The target was a bacterial immunity protein of the MafI family, or possibly one domain of it.

Target sequence: MTFDYRKLEEDLTQLLAAMTSLAPSEVSEVREFLAAGEYGVAFETLCGIIKEESKPVPKDVRRKIRELAERMKIDPTWWAGISNGE

Its site was largely helical, mixing hydrophobic residues such as F33, V41 and W78 with acidic ones such as E44 and E52. Loops contributed G37, E38 and the stretch from K73 to D75. The binder was a 120-residue nanobody, numbered sequentially rather than by an antibody scheme.

Starting binder: EVQLVESGGGLVQPGGSLRLSCAASGFTLSDYTAAWFRQAPGKEREFVAESTRGGGTFYGASVVGRFTMSRDDSKNTVYLQMNSLRAEDTAVYYCAAHRLTEGGGPKRYWGQGTLVTVSS

Co-folded model of the target and the binder:
Amino acid sequence: MTFDYRKLEEDLTQLLAAMTSLAPSEVSEVREFLAAGEYGVAFETLCGIIKEESKPVPKDVRRKIRELAERMKIDPTWWAGISNGE
Amino acid sequence: EVQLVESGGGLVQPGGSLRLSCAASGFTLSDYTAAWFRQAPGKEREFVAESTRGGGTFYGASVVGRFTMSRDDSKNTVYLQMNSLRAEDTAVYYCAAHRLTEGGGPKRYWGQGTLVTVSS
Repeated sequence: MTFDYRKLEEDLTQLLAAMTSLAPSEVSEVREFLAAGEYGVAFETLCGIIKEESKPVPKDVRRKIRELAERMKIDPTWWAGISNGE
Repeated sequence: EVQLVESGGGLVQPGGSLRLSCAASGFTLSDYTAAWFRQAPGKEREFVAESTRGGGTFYGASVVGRFTMSRDDSKNTVYLQMNSLRAEDTAVYYCAAHRLTEGGGPKRYWGQGTLVTVSS
């Protein structure tokens, strides 16, 4: 875990913006968690939406998901299937 | 029956320390993202800390560096160690447990809260 929460929030915000396949309501749900500072839940929520709705994820975004998940120590069951589709 | 029960609140002087506990029953807390929130009178509820299932921890900007969240899986319990307390930390502190359903929607349980008062 880095100690730079400003950078983490920026990275998560950029990740959310890069997921252009999300519906507006899905974006709002994740963004509400980010605004509340619940970064782990926000990331897990995004991963859950991607997997349950079979959202397409560009290759560069899949790499970013892996990088953030490892920094944040998110349980691989949420993200590994997404990132392995490189 | 699913329950979260907070304890450890009380009156403490500025600069002091307290340790809050949140014991879960009816479910395995280590399968959840656990969190602490607080609400001061007349203010909106504020995020304090969370501990993800994978071991990540995150803190609200107002408490980072002063509060430390931990867990004891053998007791199905999470803790909030609060150091260097200030008057503005006075609030009712709530424990929450959160997970995503298979449909991606959140499911969250809340405790009843424990009062922390920081006053000289």

All structures and outcomes here came from computation, and no affinity was measured.

In the starting model, the binder's framework residues F37 and F47 lay against target E38, which also formed a salt bridge with binder R108. CDR1 and CDR3 met the helical surface, while F58 in CDR2 rested against target Y5, L8, G40 and M72. Each trial made one or more substitutions in the parent sequence, meaning the best design up to that point, and was compared with it.

## Trial 1: positions 55 and 59

Making G55->I and Y59->R together in CDR2 sent computed binding sharply down. Binder G55 had only grazed target K73, and Y59 had made a backbone hydrogen bond to target Y5. The variant could not be placed reliably, so its contacts were unknown. A branched side chain may have strained the glycine-rich loop, but the two substitutions could not be judged separately.

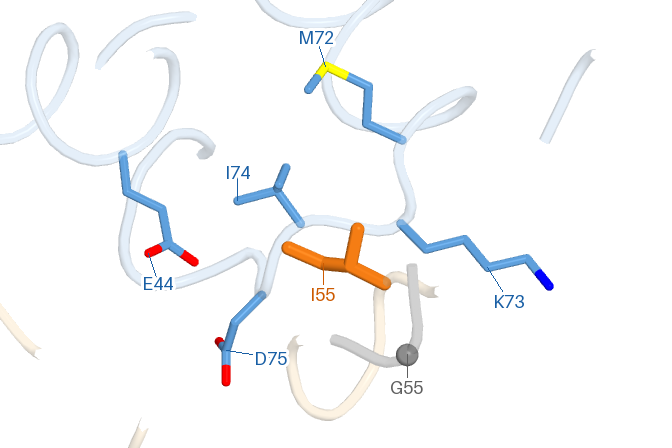
G55->I, laid onto the parent's pose near target M72, K73 and I74, with the old side chain gray, the new one orange and target residues blue. The close-ups each come from a single predicted structure, whose polar contacts are dashed; the text goes by what most predictions agree on, which may be fewer bonds.

## Trial 2: position 33

With T33->Y in CDR1, computed binding went down. The threonine had touched target V41 and hydrogen-bonded to E44. No dependable pose emerged for the tyrosine variant, whose long, rigid ring was perhaps too large for this space.

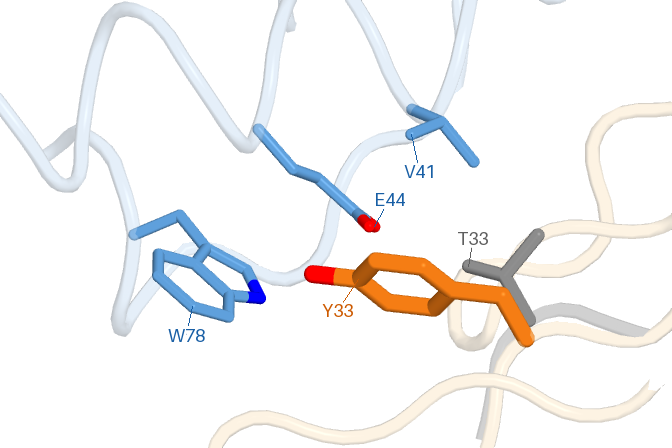
T33->Y, laid onto the parent's pose, with target V41, E44 and W78.

## Trial 3: position 54

G54->N in CDR2 lowered computed binding. The glycine had skimmed target K73, I74 and D75. Asparagine offered hydrogen-bonding groups to that loop, but the modelled complex was too uncertain to show what they did or to explain the decline.

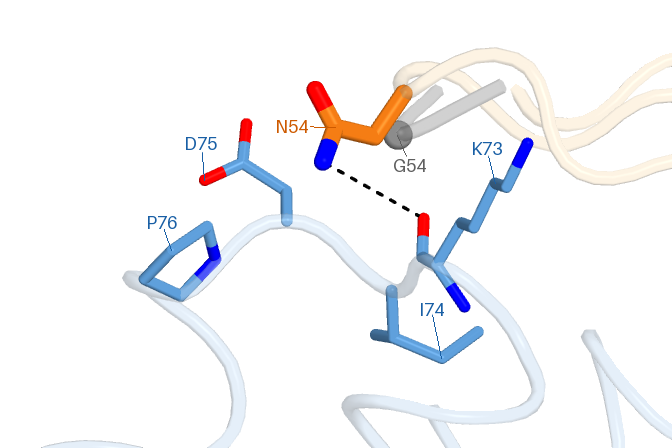
G54->N beside target K73, I74, D75 and P76.

## Trial 4: positions 55 and 100

Computed binding fell steeply when G55->Q was combined with L100->F in CDR3. Binder L100 had rested against target T45 and W78, while G55 had lain at the margin near K73. Without a trustworthy pose, neither substitution could be singled out, although both failed variants at position 55 had given up the flexibility of glycine.

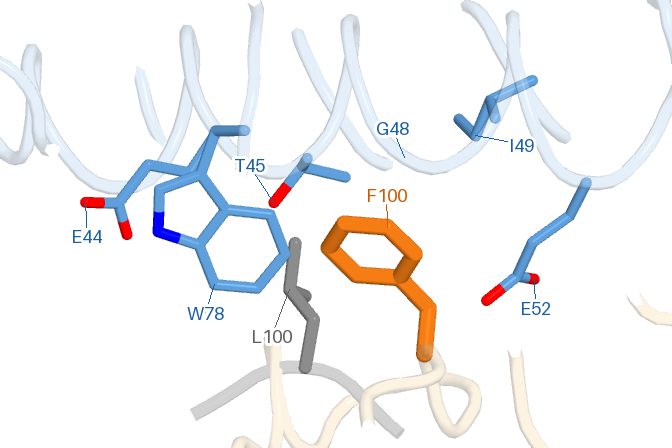
L100->F among target T45, G48, I49 and W78.

## Trial 5: position 98

The CDR3 substitution H98->R brought a large drop in computed binding. The histidine had sat against target F33 and V41, and the variant had no convincing placement. A long, charged side chain probably suited these hydrophobic neighbours less well than a compact ring, even with acidic target E38 nearby.

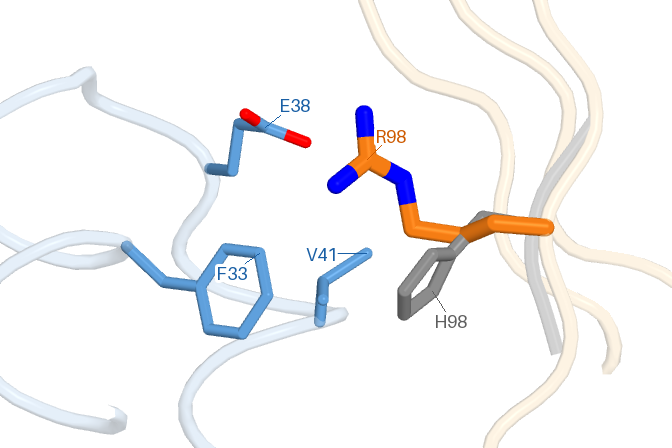
H98->R, laid onto the parent's pose, with target F33, E38 and V41.

## Trial 6: position 100

Computed binding went up with L100->W. Tryptophan kept the leucine's contacts with target T45 and W78 and extended to G48 and I49. Glycine leaves an open patch on a helix surface, and the broad indole ring plausibly covered the one at target G48 better than leucine could. Elsewhere, the backbone of binder G103 gained a hydrogen bond to target E52, while binder P106 lost contact with target F33. W100 was carried forward in the new parent sequence.

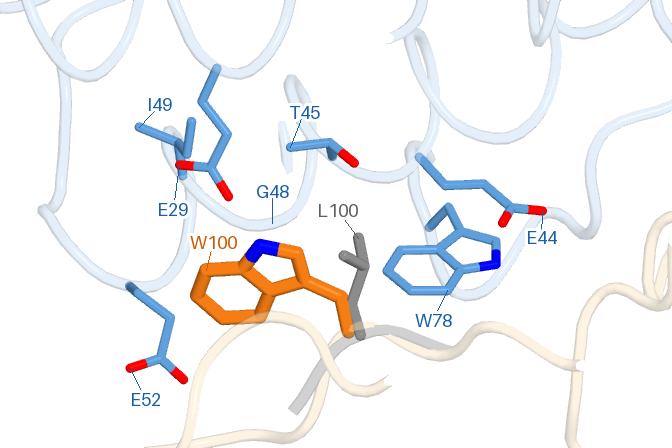
L100->W with target T45, G48, I49, E52 and W78.

## Trial 7: position 54

G54->F drove computed binding far down. The glycine's light contact with target K73, I74 and D75 gave way to a model with no reliable pose. As with asparagine, a side chain here seemed hard to accommodate in CDR2 as the loop then stood, though the contacts did not reveal why.

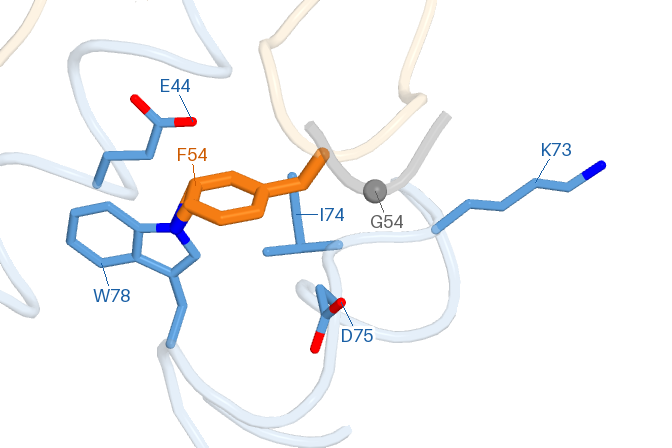
G54->F near target K73, I74 and D75.

## Trial 8: position 33

T33->I raised computed binding. Isoleucine gave up the threonine's hydrogen bond to target E44, but fitted against G40, V41 and E44. Filling this space with a medium-sized hydrophobic group apparently mattered more than the polar bond, whereas tyrosine may have overfilled it.

Nearby, binder R53 formed a salt bridge with target E44 and lost a hydrogen bond to T77. Binder F58 lost contact with target G40, as did binder H98 with target F33. I33 joined W100 in the parent sequence.

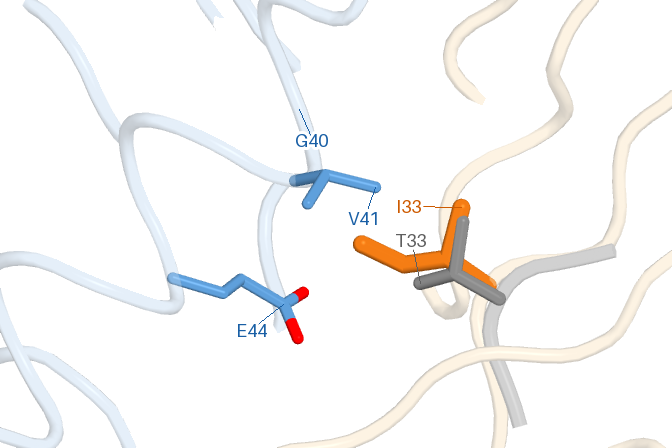
T33->I against target G40, V41 and E44.

## Trial 9: position 106

After P106->F in CDR3, computed binding dropped a long way. The proline had only brushed target E29, whereas phenylalanine reached F33 and V41, and binder W100 gained contact with target E52. These added contacts did not explain the loss. Proline restricts the backbone, so it may have been holding CDR3 in a useful shape.

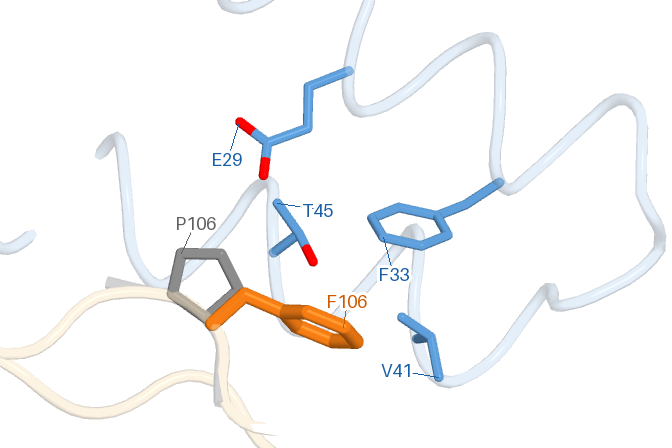
P106->F with target E29, F33, V41 and T45.

## Trial 10: position 102

E102->D in CDR3 left computed binding essentially unchanged. The glutamate had made marginal contact with target E52, and the shorter aspartate placed its negative charge close to that same acidic residue. Binder W100 also picked up contact with target E52. Exchanging one acid for another at the edge of the interface seemed to matter little, and the parent sequence kept E102.

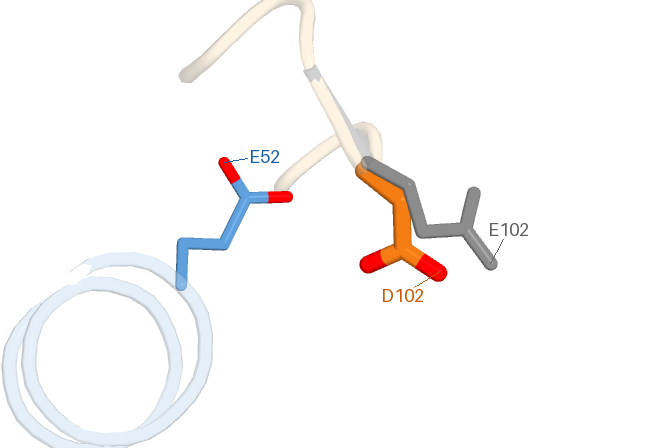
E102->D next to target E52.

## Trial 11: positions 102 and 106

Pairing E102->D with P106->F took computed binding down. D102 had no consistent target contact, and F106 again reached target F33 and V41. Binder R53 lost its salt bridge with target E44 and lay against D75 instead. Since the aspartate alone had been neutral and the phenylalanine alone harmful, replacing the proline was the likelier cause.

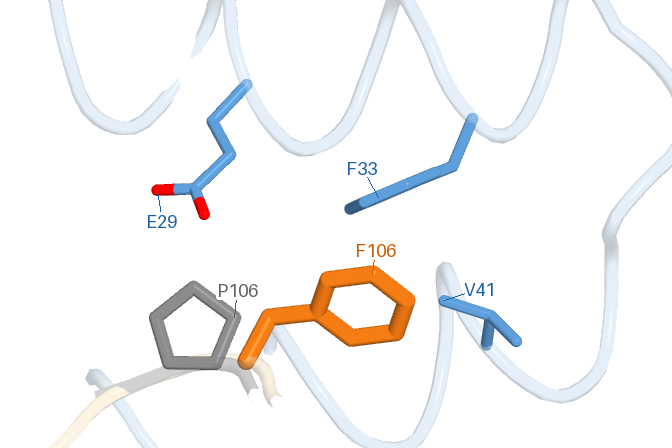
P106->F with target E29, F33 and V41.

## Trial 12: position 33

Computed binding declined with I33->V. Valine, one carbon smaller, still touched target V41 but no longer reached G40 or E44. Together with the threonine and tyrosine results, this suggested a narrow size preference, with isoleucine long enough to fill the space without crowding it.

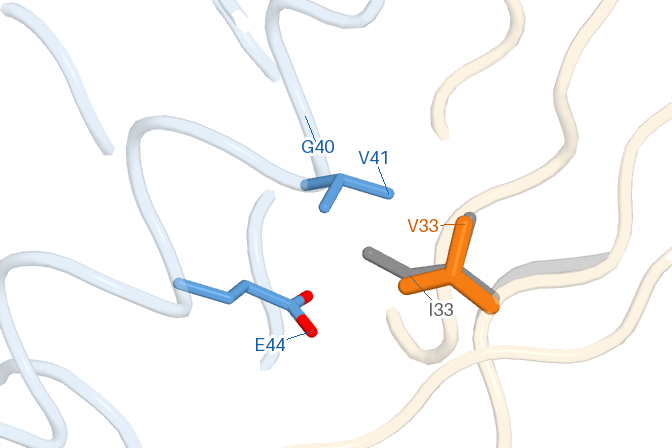
I33->V beside target G40, V41 and E44.

## Trial 13: positions 50 and 56

A large fall in computed binding followed E50->L and G56->P in CDR2. Binder E50 had lain against target E38, despite their matching charges, and hydrogen-bonded to the backbone of target G40. Binder G56 had lightly touched target M72 and K73.

Leucine removed the like charge but also the ability to make that hydrogen bond, while proline constrained a flexible loop. Either could have been responsible, and the variant's pose was too uncertain to help.

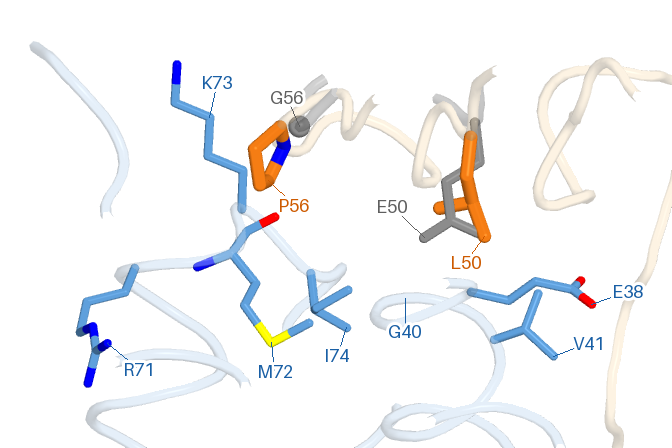
E50->L and G56->P, laid onto the parent's pose, with target E38, G40, M72 and K73.

## Trial 14: positions 52 and 54

Combining T52->N with G54->F sent computed binding sharply up. Binder N52 kept the threonine's hydrogen bond to the backbone of target K73, though not its contact with I74. Binder G54 had by now been making a backbone hydrogen bond to target K73, whereas F54 instead lay across D75 and P76, where proline offers a good surface for an aromatic ring.

Binder E50 gained a hydrogen bond to the backbone of target V41, binder F58 regained target G40, and binder R99 met target W78. Binder R53 lost its salt bridge with target E44 and its contact with W78.

G54->F had done very badly in trial 7, so its effect evidently depended on context. N52 may have let the loop accommodate the ring, but it was never tested alone, and I33 had also arrived in between. Both substitutions entered the parent sequence.

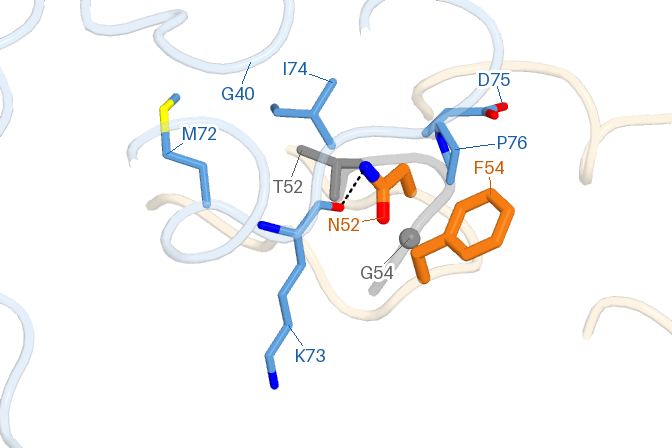
T52->N and G54->F along target K73, I74, D75 and P76.

## Trial 15: position 58

F58->N in CDR2 cut computed binding heavily. The phenylalanine had nestled among target F3, Y5, L8, Y39, G40 and M72, while asparagine scarcely reached G40. Binder E50 also lost contact with target E38, and binder R99 with target W78. A small polar side chain presumably left this largely hydrophobic pocket unfilled.

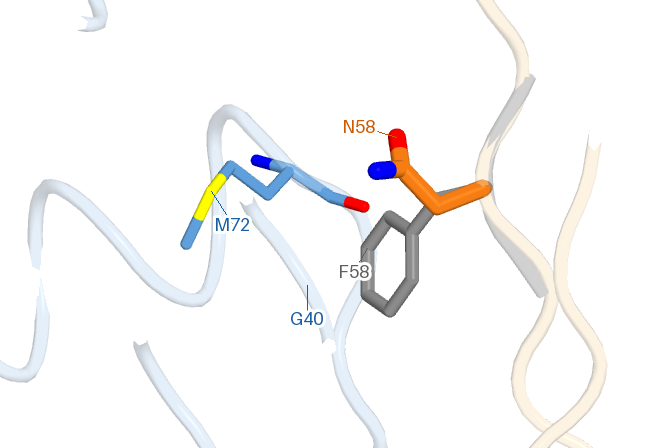
F58->N, with the earlier binder laid onto the new pose, near target G40 and M72.

## Trial 16: position 54

Computed binding held about level with F54->I. Isoleucine lay against target K73, I74 and D75, where phenylalanine had covered D75 and P76. Binder I33 gained contact with target G40, binder R53 formed a salt bridge with target D75, and binder W100 hydrogen-bonded to target E52. In this context an aromatic ring seemed unnecessary, but with no clear gain the parent sequence kept F54.

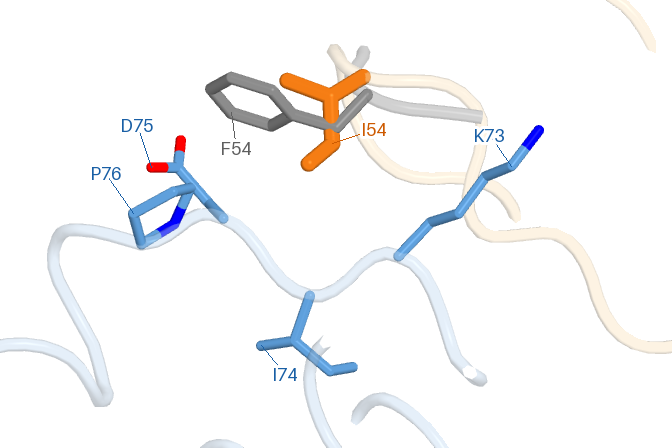
F54->I with target K73, I74, D75 and P76.

The best design overall came from trial 14 and carried T33->I, T52->N, G54->F and L100->W. Its computed binding was far above that of the starting binder, and its interface was predicted with confidence.

Final binder: EVQLVESGGGLVQPGGSLRLSCAASGFTLSDYIAAWFRQAPGKEREFVAESNRFGGTFYGASVVGRFTMSRDDSKNTVYLQMNSLRAEDTAVYYCAAHRWTEGGGPKRYWGQGTLVTVSS

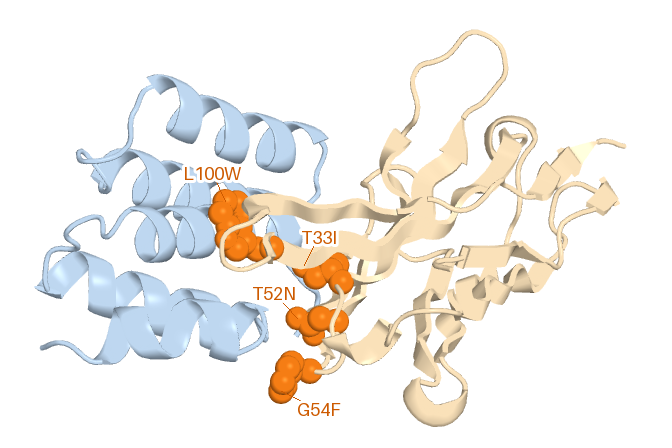
The whole final complex, with the target pale blue, the binder pale orange and side chains that differ from the start as orange spheres.

For this target, the predictions favored hydrophobic side chains sized to their sites. These were phenylalanine at binder position 58 for the pocket around target Y5, L8 and M72, tryptophan at 100 over target T45, G48, I49 and W78, and isoleucine at 33 against target V41 and E44. Along the target loop from K73 to P76, they favored binder N52 paired with phenylalanine or isoleucine at 54. Binder E50 supplied hydrogen bonds to the target backbone, while binder F37, F47 and R108 surrounded target E38, although none of these was tested in isolation.

The predictions argued against tyrosine or valine at binder position 33, asparagine at 58, arginine at 98 and phenylalanine in place of P106. They also disfavored adding a side chain at 54 in the original CDR2 loop and, less certainly, replacing G55 or G56, which were only changed alongside other residues.